# Substitutions in a minibinder against a Phycisphaerae transcriptional repressor

The target is a transcriptional repressor from Phycisphaerae, or possibly one domain of it.

Target sequence: MTGAVTLECVREIFARHHLRCTKQREAIYNALRASEGHPTAEALFRQVKPSMDSLSLATVYNTLEVLCRAGLVQKMPTTNGCCRYDADVREHLHVRMTGTDEIQDVPDELGQRLLQHQPAEVLQSIERALGVKIEGVNIQLIARPRTSDSKPQNGTH

Starting binder: MTIEEFLEAIKKLLEEVKDDDESKGAELKDEDGNPIYLSLEKYEGKIYLNIFNPEKGSYIDIEIN

The two are predicted to dock like this:
């Protein structure tokens, strides 16, 4: 349990980011924060709709967009064109599985080790070259399941 | 989408948004069939129109009264 982060009241978070805290926005953001997966907008809609009968998919997309622009949610594109969303905007790593487009979290300890080994001198060189200040690094690992099949391999090439 | 479709969607959403802290939305399509997401919000006695076009990456948020 990471333990250090207590979920703030959504209304206080939204006020800090100059966002209107409508009932729909609050429900969507809370559902996303409570999600252990990385849902699509349609999955999030199906999750919230039963408790909020008037909710439309359009409101879900608009809410996610405003939350992304405010920096409270990050959007992760997939190969099938449907983005997935994550309310945990801390630097942490994901693995995308090439066959399914599923996204899995890297265990925090391993992910932090990889993130901590980023070459600071290279990052500073990028800042100078582009005239920007880097505020974070996002690394996406792209993977397929390892084969455990021990079939003989005739080794060529 | 036509102007008439846009205006009719806005009119319908205005009729549906009645209580403070409430929003209602509708999906329209551009000329290529891509979605355009409309939302009207009533918040602290004011009406806001949101328009999100994912294909073009544009988002508009306007107070209207």
């Amino acid at each position: 349990m990471t333990g250090a982060v207590t979920l703030e009241c959504v209304r206080e978070i939204f006020a800090r980011h100059h966002l209107r805290c409508t009932k729909q926005r609050e429900a969507i953001y809370n559902a996303l924060r409570a999600s252990e997966g990385h849902p699509t907008a349609e999955a999030l809609f199906r999750q919230v709709k039963p408790s909020m009968d008037s909710l439309s998919l359009a409101t879900v997309y608009n809410t996610l967009e405003v939350l992304c622009r405010a920096g409270l949610v990050q959007k992760m594109p997939t190969t099938n064109g449907c983005c997935r969303y994550d309310a945990d905007v801390r630097e942490h790593l994901h693995v995308r599985m090439t066959g399914t487009d599923e996204i899995q979290d890297v265990p925090d300890e391993l992910g932090q080790r990889l993130l901590q080994h980023q070459p600071a001198e290279v990052l500073q060189s990028i800042e100078r070259a582009l005239g920007v200040k880097i505020e974070g690094v996002n690394i996406q690992l792209i993977a397929r399941p390892r084969t455990s099949d021990s079939k003989p391999q005739n080794g060529t090439h | 989408m036509t102007i008439e479709e846009f205006l009719e969607a806005i009119k319908k959403l205005l009729e549906e948004v009645k209580d403070d802290d409430e929003s209602k939305g509708a999906e329209l399509k551009d000329e290529d069939g891509n979605p355009i997401y409309l939302s009207l919000e009533k918040y602290e006695g004011k009406i806001y129109l949101n328009i999100f076009n994912p294909e073009k990456g544009s988002y508009i948020d306007i107070e209207i009264n």

All structures and binding effects described here are computed predictions, and none is an experimental measurement.

## Step 1: F52->Y

Q: Binder F52 packs against target Y61 and E65. What does F52->Y do?

A: It is computed to be roughly neutral, so the starting design stays. Tyrosine keeps the packing and adds hydrogen bonds to target E65 and K75. These may only repay the cost of taking the polar groups out of water.

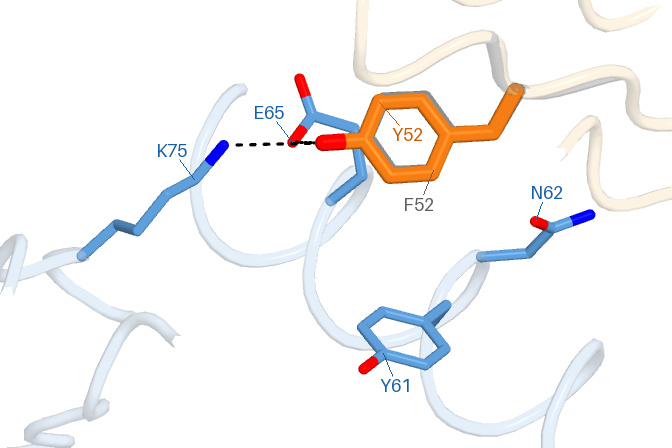
F52->Y near target Y61, E65 and K75, with the old side chain gray, the new one orange and target residues blue. Each close-up shows one of several predicted models, with close polar atoms joined by dashes; the text counts only contacts that most of the models share.

## Step 2: G25->Q and G57->Q

Q: The backbones of binder G25 and G57 hydrogen-bond to target S56 and R69, respectively. How do G25->Q and G57->Q fare?

A: The pair is expected to hurt badly and is dropped. The model cannot place this binder with confidence. Such close backbone approaches may leave little room for side chains, though either substitution could be responsible.

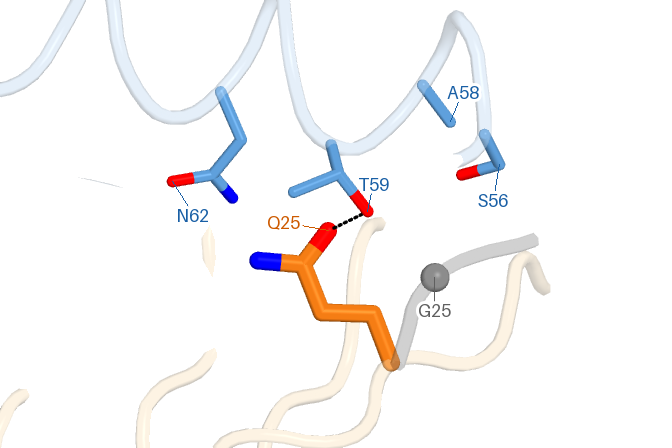
G25->Q with target S56, A58, T59 and N62.

## Step 3: Y48->Q and F52->W

Q: Binder Y48 rests on target R20, and binder F52 on target Y61 and E65. What follows from Y48->Q with F52->W?

A: This is computed to be strongly unfavorable. Q48 still reaches target R20, while W52 keeps target E65 but loses Y61. The larger ring may fit poorly, or the ring at 48 may be missed.

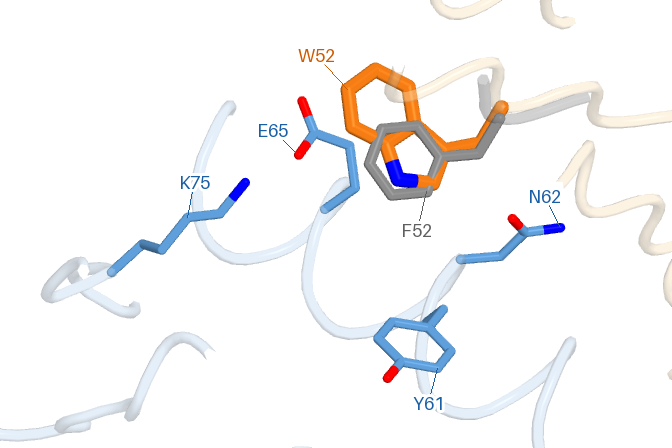
F52->W with target Y61, N62, E65 and K75.

## Step 4: Y37->F and Y59->F

Q: Binder Y37 packs on target A58 and Y61, and its backbone hydrogen-bonds to target N62. Binder Y59 lies against target E65, V66 and R69. What happens with Y37->F and Y59->F?

A: Together they are expected to help, giving a new best design so far. F37 keeps the same contacts, F59 adds target N62, and binder S39 now hydrogen-bonds to that asparagine. Neither hydroxyl had a hydrogen bond to the target, so plain rings may be cheaper to bury. Their separate contributions are unknown.

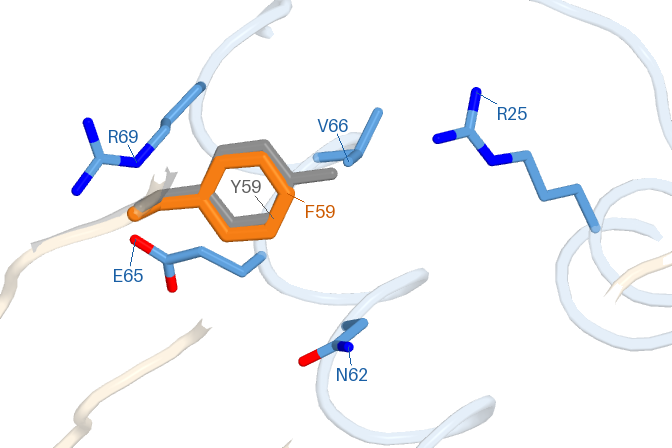
Y59->F with target R25, N62, E65, V66 and R69.

## Step 5: L38->E and N50->H

Q: Binder L38 grazes target A58 and N62, and binder N50 grazes target R20, R25 and N62. What is the effect of L38->E with N50->H?

A: The result is computed to be very unfavorable. H50 gains hydrogen bonds to target R20 and N62, and E38 only brushes target A58, so the contacts do not explain it. Putting a charge in place of a strand leucine might unsettle the binder's own fold.

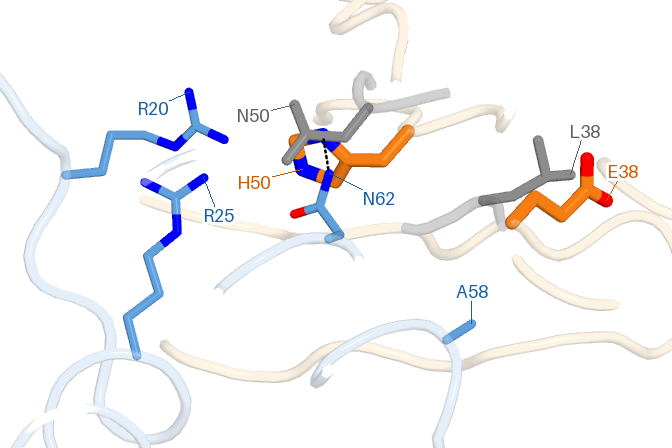
N50->H and L38->E with target R20, R25, A58 and N62.

## Step 6: Y43->R

Q: Binder Y43 packs against target R20 and C21. How does Y43->R compare?

A: It is expected to hurt considerably. Arginine hydrogen-bonds to the backbone of target C21 but gives up the packing. It also brings positive charge toward target R11 and R20, which probably adds to the cost.

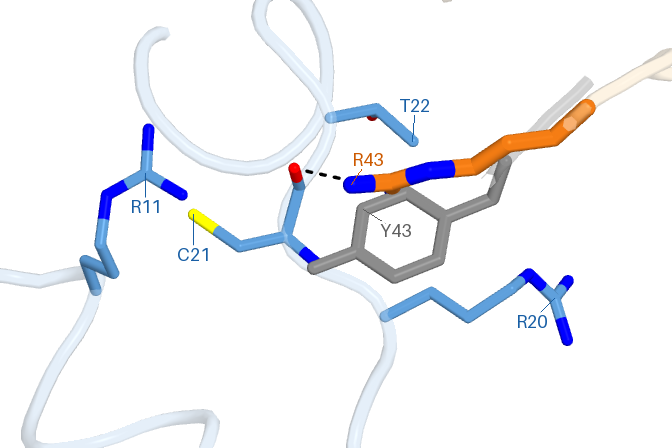
Y43->R with target R11, R20, C21 and T22.

## Step 7: K24->E and F52->R

Q: Binder K24 hydrogen-bonds to target S54, and binder F52 covers target Y61 and E65. What comes of K24->E and F52->R?

A: The combination is computed to be highly unfavorable. E24 loses the hydrogen bond. R52 forms a salt bridge with target E65, but leaves target Y61 and sits near the like charge of target K75. One salt bridge apparently cannot offset these changes.

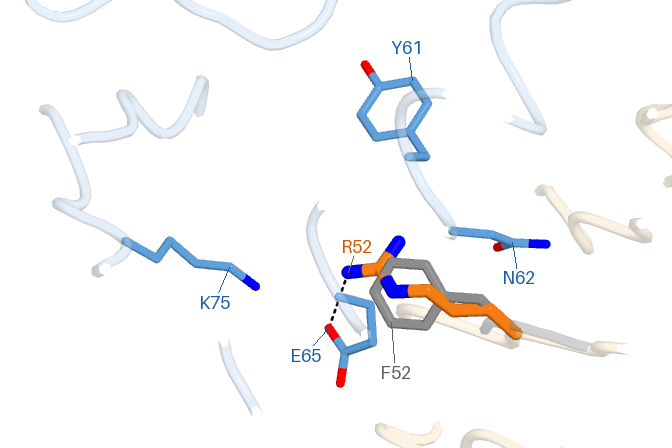
F52->R with target Y61, N62, E65 and K75.

## Step 8: S39->K and N50->M

Q: Binder S39 hydrogen-bonds to target N62, while binder N50 lightly touches target R20, R25 and N62. What do S39->K and N50->M do?

A: They are expected to hurt. M50 remains peripheral. K39 packs on target T59 and N62, but loses the hydrogen bond and approaches target R25. Charge repulsion is a plausible cause, although lysine is not tested alone.

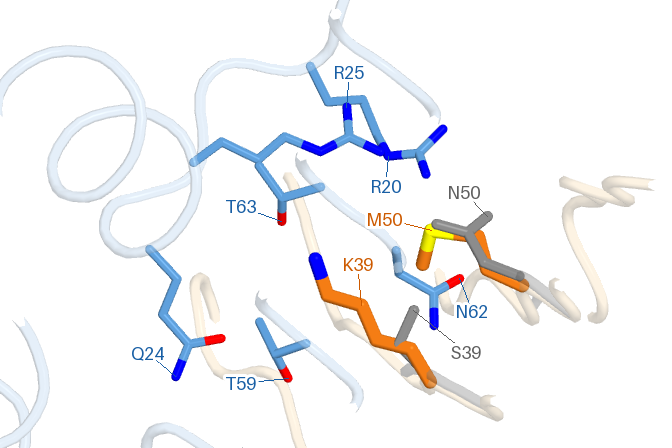
S39->K and N50->M with target R20, Q24, R25, T59, N62 and T63.

## Step 9: F59->L

Q: Binder F59 spans target N62, E65, V66 and R69. What is the outcome of F59->L?

A: Leucine is computed to be unfavorable. It no longer reaches target N62, and binder S39 loses its hydrogen bond to that residue. A broad ring seems to cover this helix surface better than a branched chain.

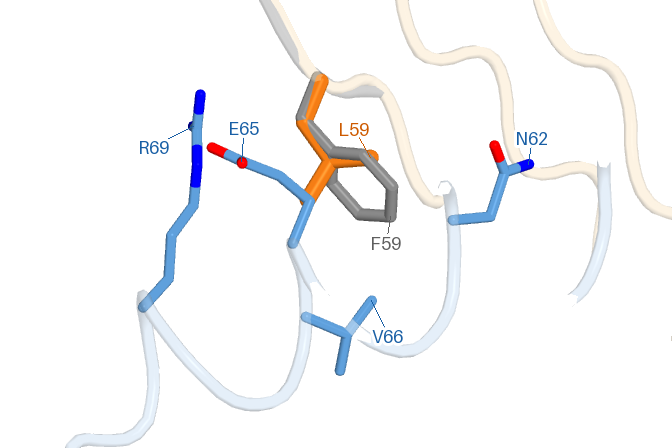
F59->L with target N62, E65, V66 and R69.

## Step 10: E22->D

Q: Binder E22, in a loop, makes only slight contact with target Q24. What does E22->D change?

A: It is expected to help, and joins the best design so far. D22 itself only skims target Q24 and S54, but binder D21 now packs on target T22, and binder Y43 hydrogen-bonds to the backbone of target C21. Other contacts disappear, so the reason is unclear; the shorter side chain may suit the loop's shape.

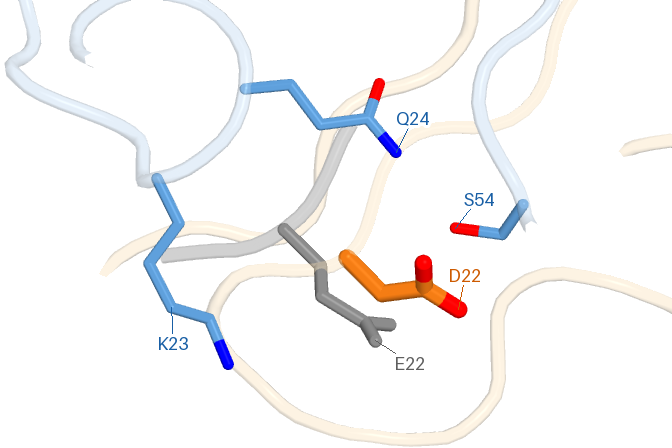
E22->D with target K23, Q24 and S54.

## Step 11: D21->I and N50->Q

Q: Binder D21 now packs on target T22 and K23 and hydrogen-bonds to the K23 backbone. Binder N50 rests on target N62. How do D21->I and N50->Q fare?

A: The pair is computed to be favorable and is carried forward. I21 packs on target S54, while binder D22 takes over the contacts with target T22 and K23. Q50 touches the target only lightly. The rearranged loop may be the benefit, since it holds both sites, but neither substitution is isolated.

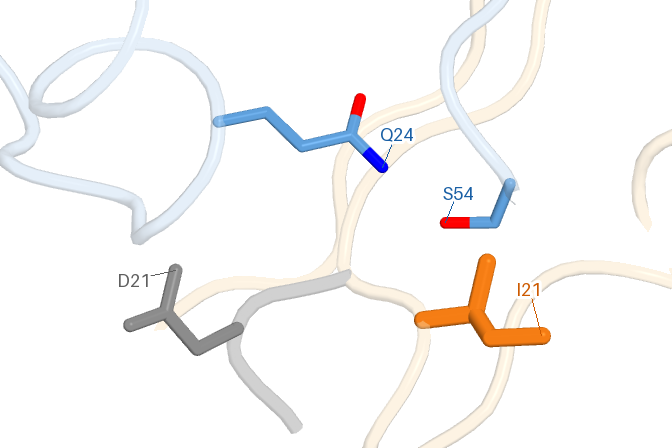
D21->I with target Q24 and S54, the old binder laid onto the new pose.

## Step 12: K24->L

Q: Binder K24 packs on target S54 and hydrogen-bonds to its backbone. What happens with K24->L?

A: This substitution is expected to hurt. Leucine loses both interactions and merely brushes target S56 and T59. The position probably benefits from lysine's reach and its ability to donate a hydrogen bond.

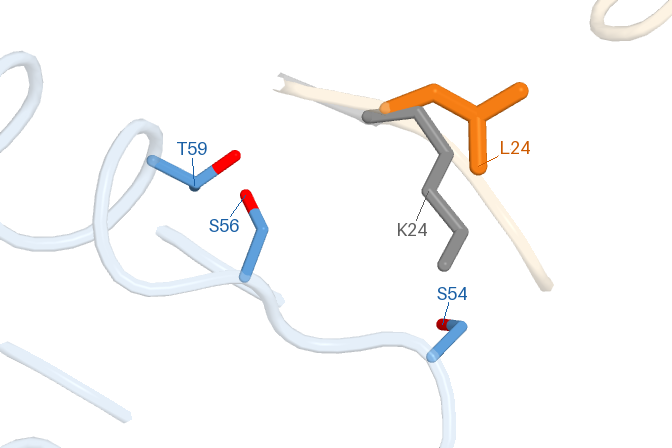
K24->L with target S54, S56 and T59.

## Step 13: Q50->I and D61->K

Q: Binder Q50 skims target R20, R25, N62 and V66, and binder D61 forms a salt bridge with target R20. What results from Q50->I and D61->K?

A: They are computed to be strongly unfavorable, and no reliable binding arrangement emerges. Reversing the charge beside target R20 is a likely cause, though isoleucine may contribute.

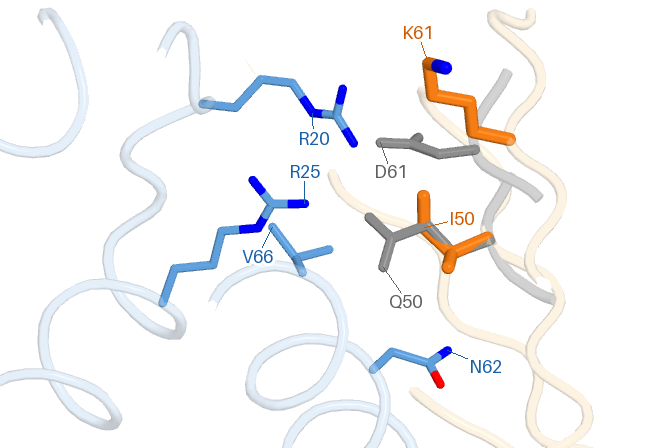
Q50->I and D61->K with target R20, R25, N62 and V66, the variant laid onto the earlier design's pose.

## Step 14: Q50->K and F59->A

Q: Binder Q50 has only glancing contacts, whereas binder F59 packs on target N62, E65, V66 and R69. What is the effect of Q50->K with F59->A?

A: The pair is expected to hurt a great deal. K50 packs on target N62 and V66 and makes a salt bridge with target E65, but A59 hardly reaches the helix. Losing the ring probably outweighs those gains, consistent with step 9.

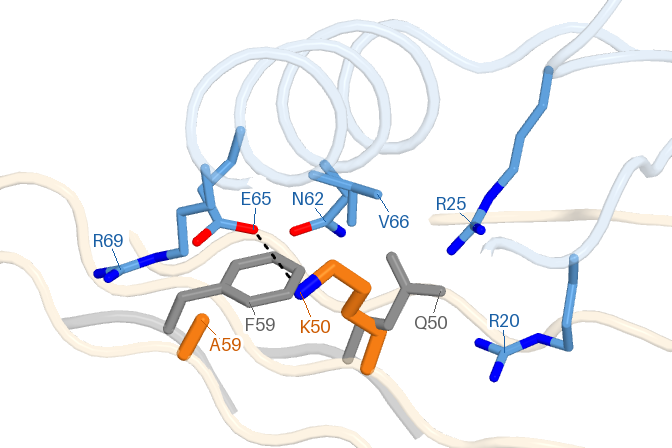
Q50->K and F59->A with target R20, R25, N62, E65, V66 and R69.

## Step 15: D22->N and F37->K

Q: Binder D22 packs on target T22 and K23 and hydrogen-bonds to the K23 backbone. Binder F37 sits on target A58 and Y61. What do D22->N and F37->K bring?

A: The outcome is computed to be very unfavorable, with the binder's placement left uncertain. One substitution removes an acid near a target lysine, and the other puts a charge on a nonpolar patch. Either could matter.

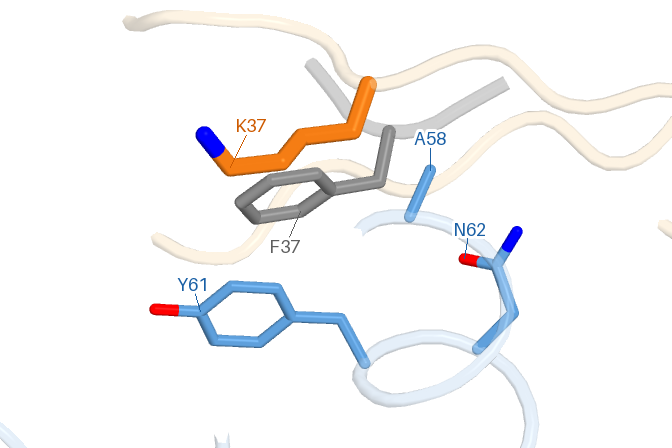
F37->K with target A58, Y61 and N62.

## Step 16: G25->A

Q: Binder G25 makes a backbone hydrogen bond to target S56. What does G25->A do?

A: This one methyl group is expected to hurt severely. Alanine packs on target A58 and T59, but the bond to S56 is gone, as is the backbone bond from binder S23 to target Q24. The methyl likely pushes the strand away, which would also fit step 2.

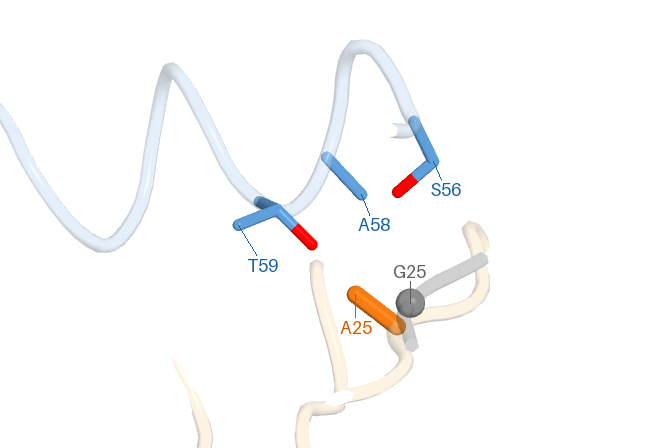
G25->A with target S56, A58 and T59.

## Step 17: F37->V and Y43->W

Q: Binder F37 packs on target A58 and Y61, and binder Y43 on target R20, C21 and T22. How do F37->V and Y43->W compare?

A: Together they are computed to be highly unfavorable. V37 keeps the backbone bond to target N62, but both it and binder F52 lose target Y61. W43 loses target C21. Valine may be too short and tryptophan too bulky, though their effects cannot be separated.

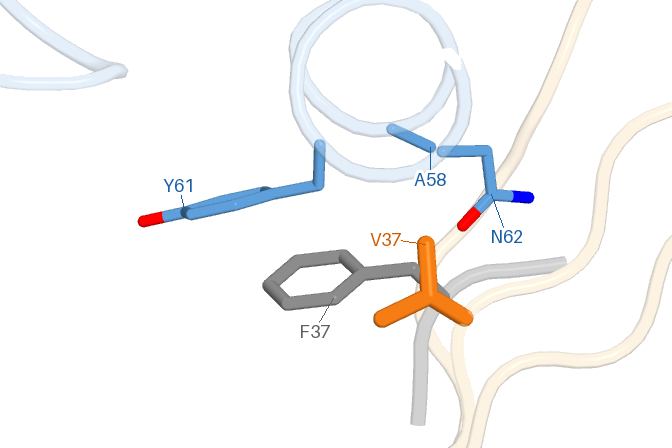
F37->V with target A58, Y61 and N62.

## Step 18: A26->V and F37->G

Q: Binder A26 grazes target A58. Binder F37 packs on target A58 and Y61, with a backbone hydrogen bond to target N62. What follows from A26->V and F37->G?

A: The pair is expected to hurt greatly. V26 still only grazes target A58, while G37 loses both the packing and the hydrogen bond. Glycine probably leaves a gap and loosens the strand.

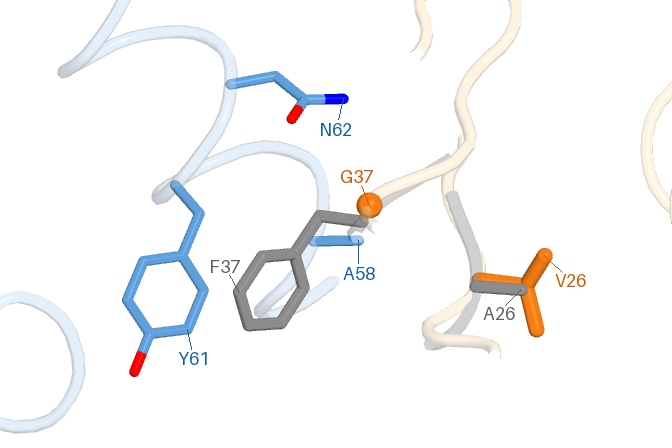
F37->G and A26->V with target A58, Y61 and N62.

## The best design overall

The design from step 11 is the best, and is computed to be far more favorable than the start, with a confidently predicted interface. It carries D21->I, E22->D, Y37->F, N50->Q and Y59->F.

Final binder: MTIEEFLEAIKKLLEEVKDDIDSKGAELKDEDGNPIFLSLEKYEGKIYLQIFNPEKGSFIDIEIN

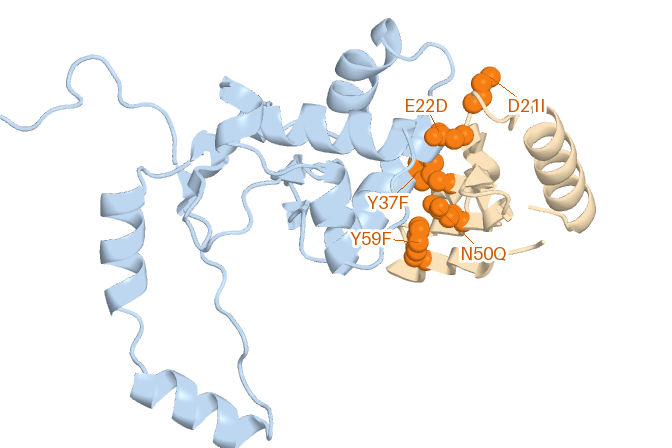
The final complex, with the target pale blue, the binder pale orange and side chains that differ from the start as orange spheres.

## What this target wants from a binder

The predictions favor aromatic rings along the target helix running through A58 to R69: phenylalanine at binder positions 37 and 59, and phenylalanine or tyrosine at 52. Small polar S39 on the binder hydrogen-bonds to target N62 in the same helix.

Around target R20 and R25, the favored design offers acids at 41 and 61 for salt bridges and tyrosines at 43 and 48 for packing. Of these, only Y43 is tested alone, and E41 is never varied.

At the binder's loop and first strand, the predictions favor aspartate at 22, lysine at 24 and glycine at 25, where the backbone approaches target S56. Isoleucine at 21 and glutamine at 50 are supported as a pair. Glycine at 57 may matter too, though it is never changed alone.

They disfavor a side chain at 25, replacing the rings with smaller or charged residues, and positive charge near the target's arginines. An added hydrogen bond or salt bridge is not, by itself, a sign of better predicted binding.